The starting design was a 71-residue helical minibinder lying against its target, an ANTAR domain-containing protein, mainly through its third and fourth helices. All structures and outcomes described here came from a structural model, and are plausible predictions that no experiment has checked.

Target: MVHRTITIHEAPRTSTEAASPADGEPTAEVLHLRAEVEQLSRALESRAVIDQAQGMVMALAPCSGARAWDLLVDVSQHRNVKLRDVAAALVSSAEGEALPDALQRALRHAFRRLHTAEGR

Starting design: SDLEEAIEIMREIIKERGFEDAEEDLEKLESSESPQLQEAFFNLVNIYRRFGISPSELINFFKLMIILYED

Structure prediction before any mutation:
């Protein structure tokens, strides 16, 4: 699980740590999902907005980090918009801001391509 | 089924927390035949259940998901 390089921290938190299974040993699947959620949360506070957007795409598709990265780059190149600006718009939309129409259409198109690729 | 259980979890959150504007999005999910949207939704609810992201974060991601999966 840890090969994602996300530090898993069991410090006292308002999260469900106290409600964890009796001896607190989460499964590998739970650690993986927890790492994904923590990446989304921590990226808002301490990481570049591009990392945040990548984590969002990983959760929304769902897909691997590599596939999420490729999606964002593809949208950036197709719209001729800086990757950082695509990412910022996506992160802002998760906070309730409207996506600009052109980016919304480009993102929809990219999600469809991701799902219609062979192997799904 | 697992999908039906996830739908009921989301319905309860919408009702309990007053996210009534997401009722329309839930109706879109329920009427959808897209396996991709269904899988994405199930994954999102699992993230919520296992990691305790806030209900408002769950709702925002869900609304965004519906937007991104629209035709």
């Amino acid at each position: 699980m840890v090969h994602r390089t996300i530090t898993i921290h069991e410090a006292p938190r308002t999260s469900t740590e106290a409600a964890s299974p009796a001896d607190g040993e989460p499964t590998a699947e739970v650690l993986h999902l927890r790492a994904e959620v923590e990446q989304l949360s921590r990226a808002l506070e301490s990481r570049a907005v591009i990392d945040q957007a990548q984590g969002m795409v990983m959760a929304l598709a769902p897909c691997s980090g590599a596939r999420a990265w490729d999606l964002l780059v593809d949208v950036s190149q197709h719209r001729n918009v800086k990757l950082r600006d695509v990412a910022a718009a996506l992160v802002s939309s998760a906070e309730g801001e409207a996506l600009p129409d052109a980016l919304q259409r480009a993102l929809r198109h990219a999600f469809r391509r991701l799902h219609t690729a062979e192997g799904r | 089924s697992d999908l039906e259980e996830a739908i009921e979890i989301m319905r309860e959150i919408i009702k309990e927390r007053g996210f009534e504007d997401a009722e329309e999005d839930l109706e879109k999910l329920e009427s959808s035949e897209s396996p991709q949207l269904q899988e994405a939704f199930f994954n999102l609810v699992n993230i919520y259940r296992r990691f305790g992201i806030s209900p408002s974060e769950l709702i925002n991601f869900f609304k965004l998901m519906i937007i991104l999966y629209e035709d």

On the binder's fourth helix, Phe61, Leu64, Met65 and Leu68 covered a largely nonpolar target surface that included Met56, Leu60, Ala94, Leu107 and Phe111. Binder Asn43, Asn60 and Tyr69 hydrogen-bonded to the target's backbone, and Glu70 formed a salt bridge with target Arg108. Binder Ile47, Phe51 and Ile53 reached a target stretch from Val30 to Val37. Each mutant was built on the best design so far, called the reference, and compared with it.

The first mutant was I67D/Y69S. Ile67 had rested against target Gln104, while Tyr69 lay against target Phe111 and His115 and hydrogen-bonded to His115 and the backbone of Leu60 and Ala61. Predicted binding was greatly reduced, and the model could not place the binder reliably. Serine is too short to reach the tyrosine's partners and aspartate replaces a nonpolar surface with a charge, so either could have been responsible.

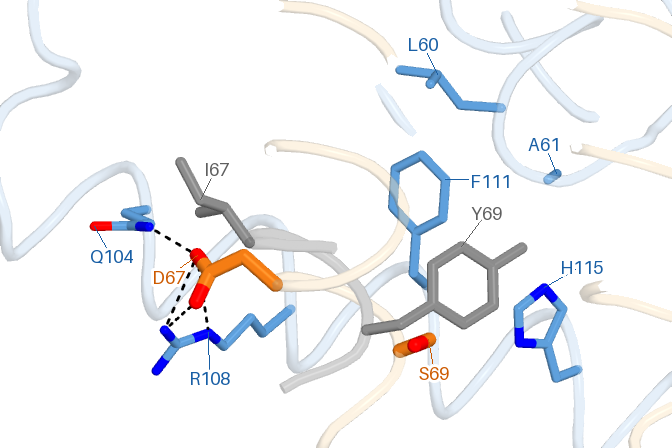
I67D/Y69S near target Leu60, Gln104, Phe111 and His115, with old side chains gray, new ones orange and target residues blue. Dashes in these pictures mark polar contacts in a single prediction; the text follows the consensus of the predictions, so the two can differ.

L64Y/D71W enlarged Leu64, which sat against target Leu60, and the terminal Asp71, which only grazed target Arg112. It ranked far worse, with no dependable binding arrangement. A tyrosine ring may not have fitted the leucine's space, although the tryptophan could also have interfered.

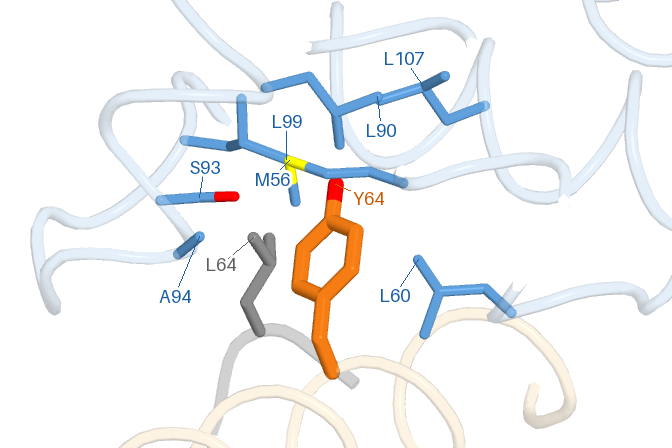
L64Y among target Met56, Leu60, Ala94 and Leu107.

Q36D/E39R altered the third helix, where Gln36 touched target His115 and Glu39 had no lasting partner. This mutant ranked better and became the reference. Asp36 kept the histidine contact, and Arg39 now lay against target Pro62. Arginine's long side chain may have covered extra surface, and aspartate may suit a neighbor that can carry positive charge, but their contributions were not separated.

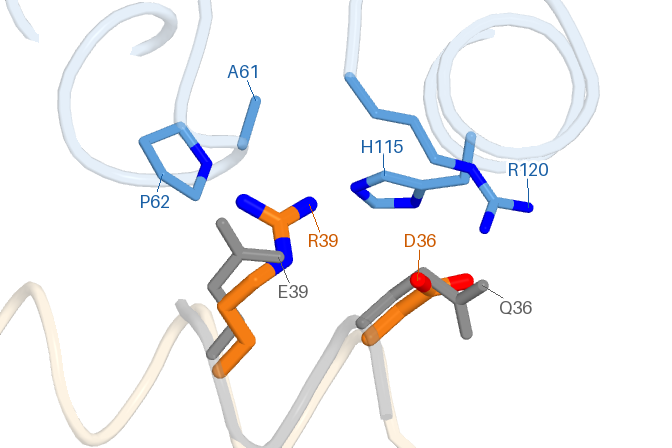
Q36D/E39R beside target Pro62 and His115.

Next came L64K/I67V, replacing the binder's contacts with target Leu60 and Gln104. The result was far inferior by the score, and its position on the target was uncertain. Valine is a modest trim of isoleucine, so the likelier cost was putting lysine's charge against a nonpolar patch.

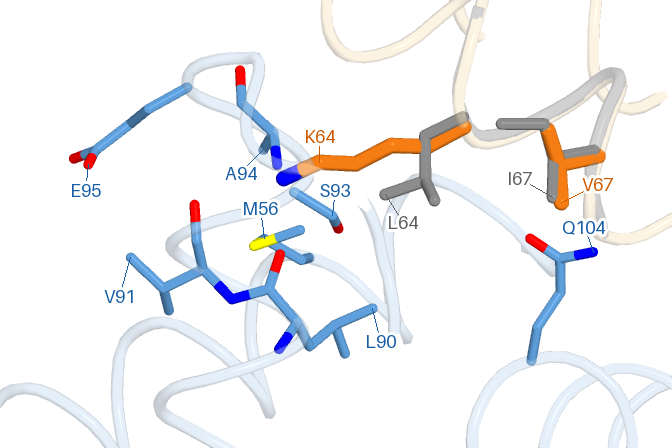
L64K/I67V laid onto the earlier design's pose, near target Met56, Ala94 and Gln104.

D36Y/I67Y put tyrosines in place of Asp36, next to target His115, and Ile67, which met target Gln104 and hydrogen-bonded through its backbone to Arg108. It was expected to be a much weaker binder. Tyr36 still touched the histidine, and Tyr67 added hydrogen bonds to Gln104 and Arg108. Elsewhere, however, binder Asn43 lost target Pro62 and binder Tyr69 lost target Phe111. The bulky rings may have bought local contacts at the expense of the overall fit.

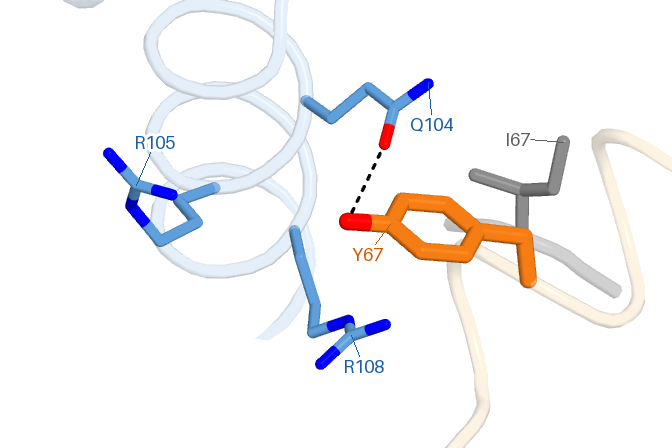
I67Y with target Gln104, Arg105 and Arg108.

In R39Y/L64H/D71G, the outgoing residues were Arg39 on target Pro62, Leu64 on target Leu60, and Asp71 at the fringe of target Arg112. The mutant ranked far worse and could not be positioned with confidence. A polar histidine ring plausibly suited the Leu64 site poorly, though any of the three mutations could have contributed.

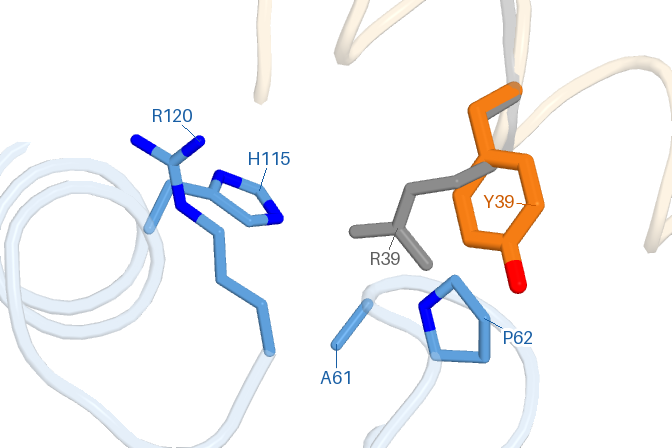
R39Y laid onto the earlier design's pose, near target Pro62 and His115.

D36E/R39E lengthened the acid beside target His115 and returned the arginine on target Pro62 to glutamate. Predicted binding was reduced. Glu36 maintained its contact, whereas Glu39 again found no regular partner. This fitted a useful role for Arg39, without ruling out a preference for the shorter acid at position 36.

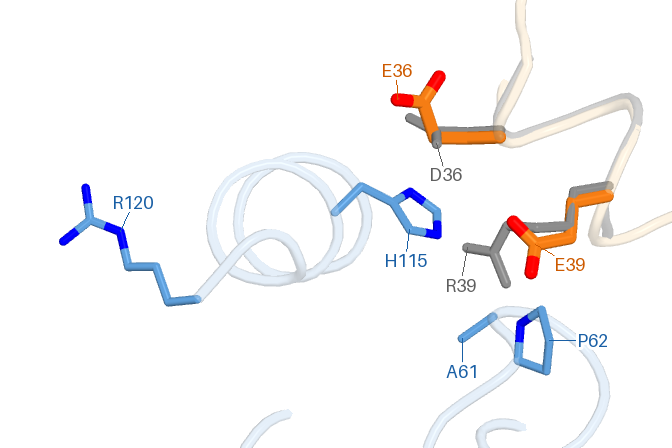
D36E/R39E near target Pro62 and His115.

D36A/F61R changed the same neighbor of target His115 along with Phe61, whose ring then lay on target Met56 and Ala94. It was inferior by the score. Ala36 still reached the histidine, but Arg61 only brushed target Leu60 and Ala94. Exchanging a hydrophobic ring for a charged group probably left this patch poorly covered.

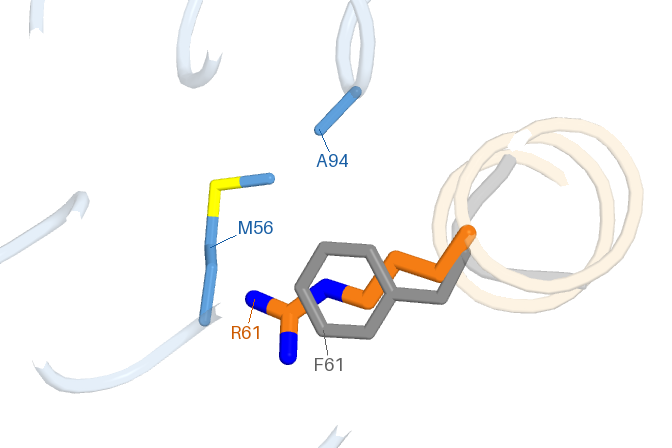
F61R beside target Met56 and Ala94.

E8S/E70S removed two binder acids. Glu8 made no regular contact, while Glu70 had the salt bridge to target Arg108 and a backbone hydrogen bond to Arg112. Predicted binding was essentially unchanged, and the reference was retained. Ser8 stayed out of the interface, and Ser70 kept the backbone bond without the salt bridge. That ion pair apparently added little, as is common where water competes for the charges.

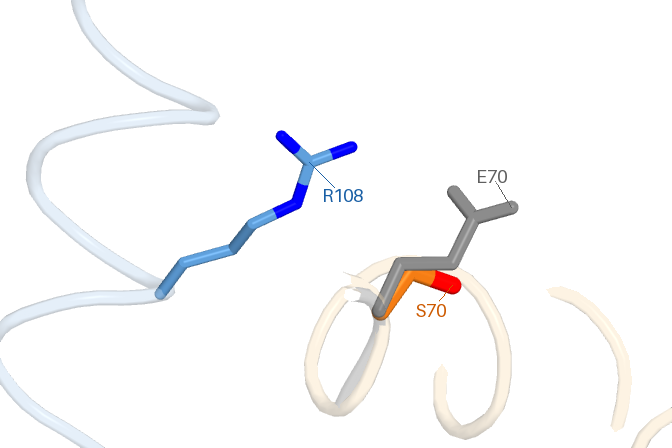
E70S next to target Arg108.

D36M/E70L made nonpolar substitutions for Asp36, at target His115, and Glu70, at target Arg108 and Arg112. This mutant ranked far worse. Met36 touched both His115 and Arg120 of the target, while Leu70 barely reached Arg108 and lacked the backbone bond to Arg112. Since serine had managed without the salt bridge, the lost backbone bond or greasy side chains among basic residues were likelier explanations.

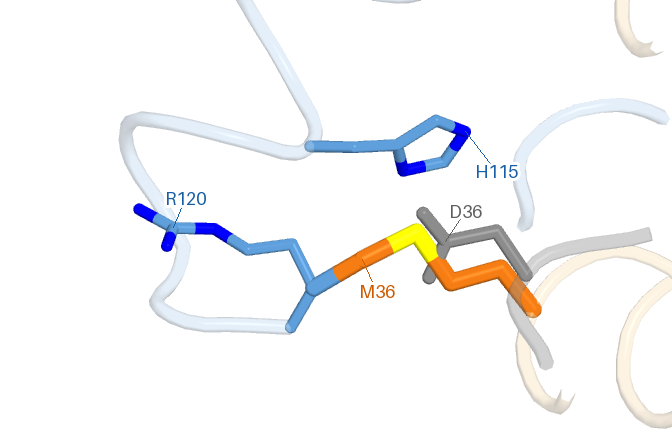
D36M with target His115 and Arg120.

The mutant D36S/A40K/M65E involved Asp36 at target His115, Ala40 just within reach of target Leu60, Ala61 and Pro62, and Met65 against target Leu60. Predicted binding was sharply reduced, and no trustworthy complex emerged. Lysine may have crowded the alanine's space, and glutamate would have been costly to bury against a leucine.

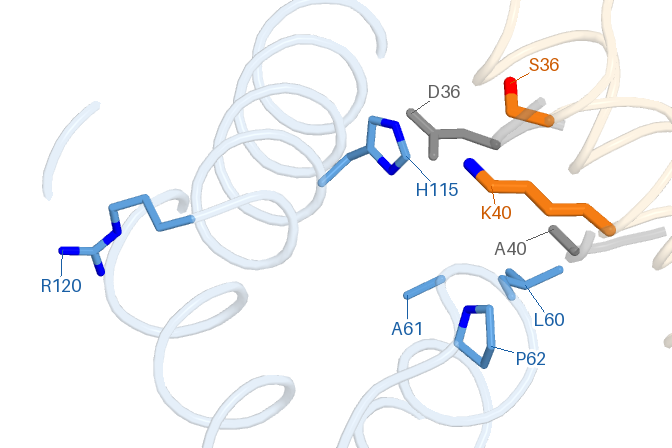
D36S/A40K near target Leu60, Ala61, Pro62 and His115.

N43D/L68S addressed Asn43, which touched target Pro62 and hydrogen-bonded to the backbone of Ala59, and Leu68, which nestled against target Leu107 and Phe111. A much weaker binder was expected, and its placement was unresolved. Aspartate cannot ordinarily donate a hydrogen bond as asparagine does, and serine offers little nonpolar surface, so both were plausible liabilities.

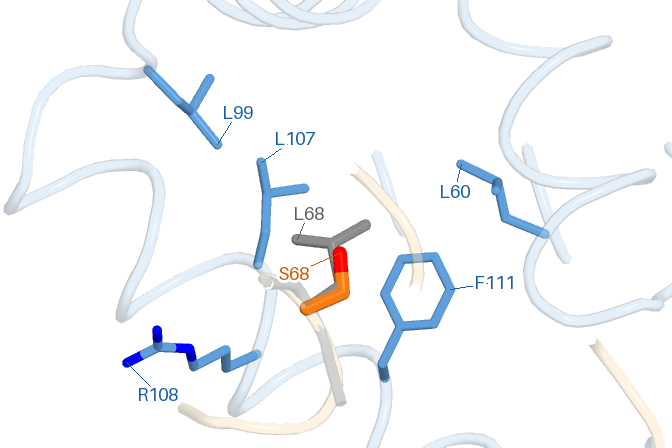
L68S laid onto the earlier design's pose, near target Leu107 and Phe111.

L64E/E70K put an acid in place of the leucine on target Leu60 and reversed the charge facing target Arg108. It was far inferior by the score and had no well-defined pose. Glu64 would have brought charge into a hydrophobic site, while Lys70 may have been repelled by the target's arginines.

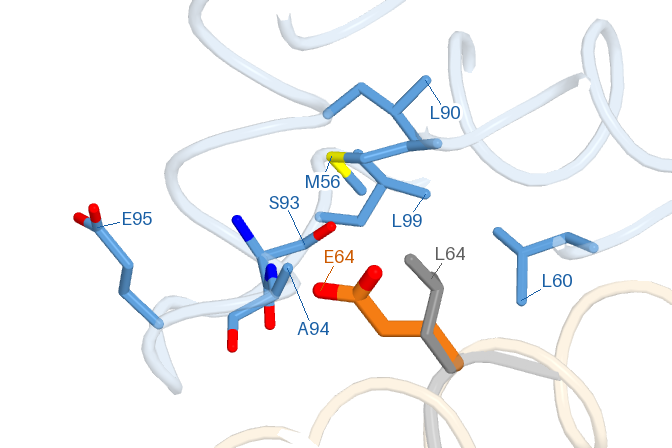
L64E laid onto the earlier design's pose, among target Met56, Leu60 and Ala94.

With N60W/L64V, the residues exchanged were binder Asn60, hydrogen-bonded to the backbone of target Ala94, and Leu64, on target Leu60. The mutant ranked far worse. Trp60 touched Ala94 without the hydrogen bond, and Val64 met target Met56, Leu60, Ser93 and Ala94. Binder Phe61 gained target Ala59, but binder Asn43 lost its bond to that residue's backbone. The binder seemed to have shifted, with added packing failing to repay the lost hydrogen bonds.

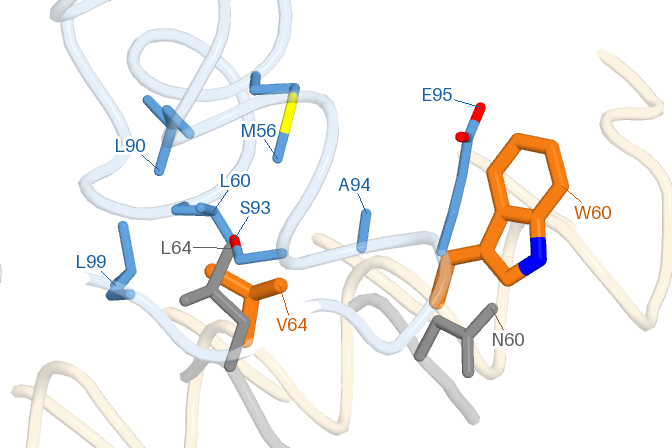
N60W/L64V near target Met56, Leu60, Ser93 and Ala94.

M65I/L68V introduced beta-branched side chains for Met65, on target Leu60, and Leu68, on target Leu107 and Phe111. Predicted binding was reduced. Ile65 preserved the Leu60 contact and binder Phe61 gained one there, but Val68 reached only Phe111. Valine was probably too short for the site, and beta branching also tends to suit helices less well.

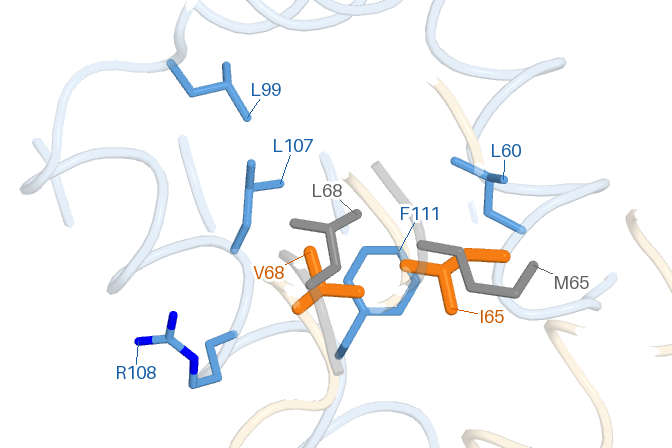
M65I/L68V with target Leu60, Leu107 and Phe111.

F61V/M65F shrank the residue on target Met56 and Ala94 and put a ring in place of the methionine on target Leu60. It ranked far worse, and the model settled on no convincing arrangement. Both replacements were hydrophobic, which suggested that shape mattered too: valine may have left a gap, or phenylalanine may have clashed.

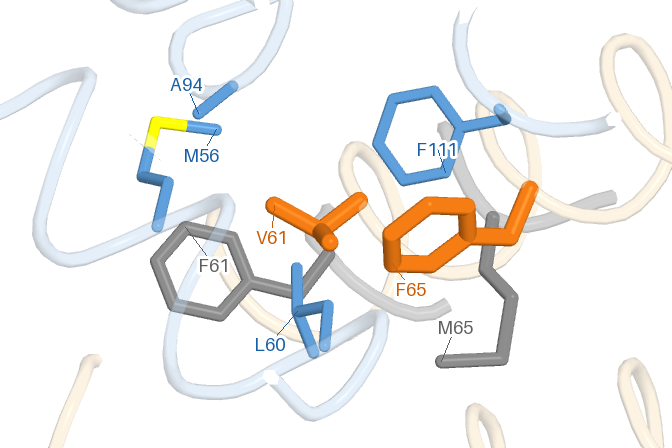
F61V/M65F among target Met56, Leu60, Ala94 and Phe111.

E30G/F61M combined a second-helix position that had no consistent target contact with the ring on target Met56 and Ala94. This mutant was superior by the score and became the reference. Gly30 stayed clear of the target, while Met61 lay against target Met56 and Leu60. Methionine is uncharged, longer than valine and more flexible than phenylalanine, so it may have followed this surface more closely. An indirect effect of the glycine remained possible.

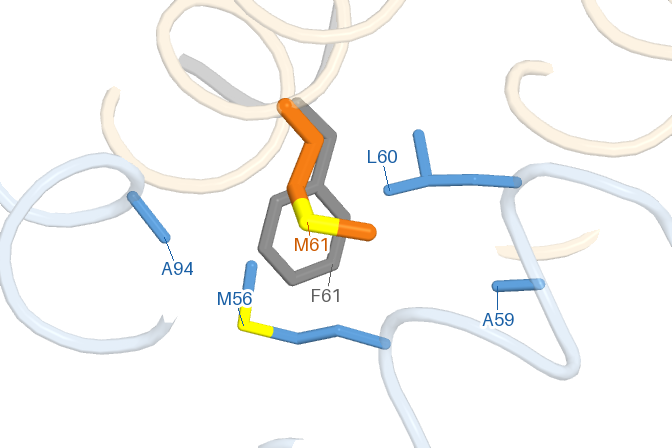
F61M with target Met56, Ala59, Leu60 and Ala94.

E4D/E57Q/L58F changed one residue in the first helix and two in the fourth, none in steady contact with the target. Predicted binding was improved, and all three mutations were carried into the reference. Gln57 skimmed target Ala94, while Asp4 and Phe58 remained outside the interface. The contacts did not explain the gain, although removing a negative charge near target Glu95 or altering the binder's own packing might have helped.

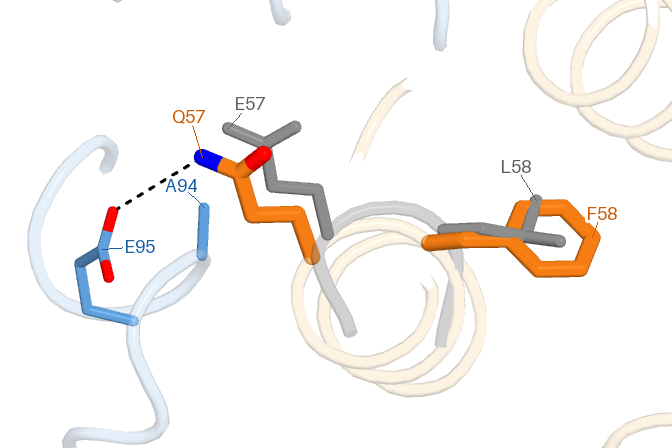
E57Q/L58F near target Ala94 and Glu95.

N43V/L64M replaced Asn43, with its hydrogen bond to target Ala59 and contact with Pro62, and Leu64, still on target Leu60. It was expected to be a weaker binder. Val43 kept Pro62 but could not make the hydrogen bond, and Met64 left Leu60 for target Met56, Ser93 and Ala94. Either loss could have accounted for the decline.

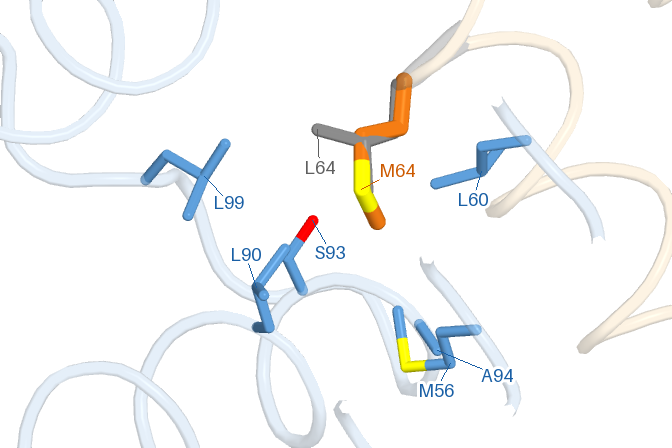
L64M among target Met56, Leu60, Ser93 and Ala94.

The best design overall therefore carried E4D/E30G/Q36D/E39R/E57Q/L58F/F61M. It ranked far better than the start, with a confidently predicted interface. Binder Ile47 now lay against target Ala59, and the initial contacts with target Val30 to Val37 were no longer among the main ones. Neither was the contact between binder Arg39 and target Pro62.

Final design: SDLDEAIEIMREIIKERGFEDAEEDLEKLGSSESPDLQRAFFNLVNIYRRFGISPSQFINMFKLMIILYED

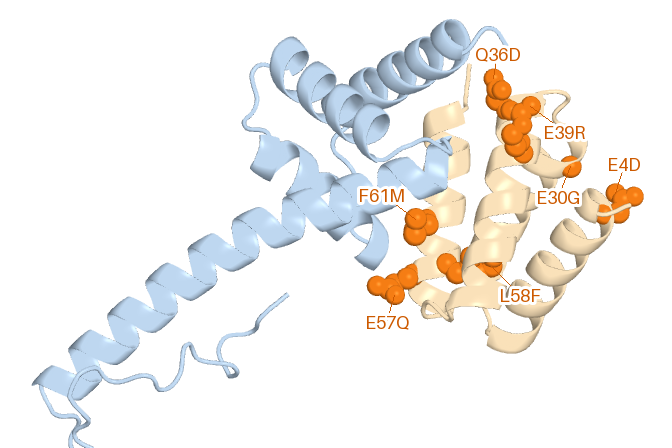
The final complex, with the target pale blue, the binder pale orange and the side chains that differ from the start as orange spheres.

For this target, the predictions favored a helix presenting well-fitted nonpolar side chains: Met61, Leu64 and Met65 around target Leu60, Ile67 against target Gln104, and Leu68 reaching target Leu107 and Phe111. Every mutant that replaced Leu64 ranked lower, though each carried other mutations too. Around this core, the favored designs kept Asn43, Asn60 and Tyr69, whose side chains could hydrogen-bond to the target's backbone, with the tyrosine also engaging target Phe111 and His115. At the edge, Asp36 with Arg39 was the preferred pair, and position 70 accepted glutamate or serine.

The predictions argued against charges in the hydrophobic patch, new aromatic rings at binder positions 64, 65 and 67, shorter side chains at 68 and 69, and giving up hydrogen bonds to the target's backbone in exchange for extra packing.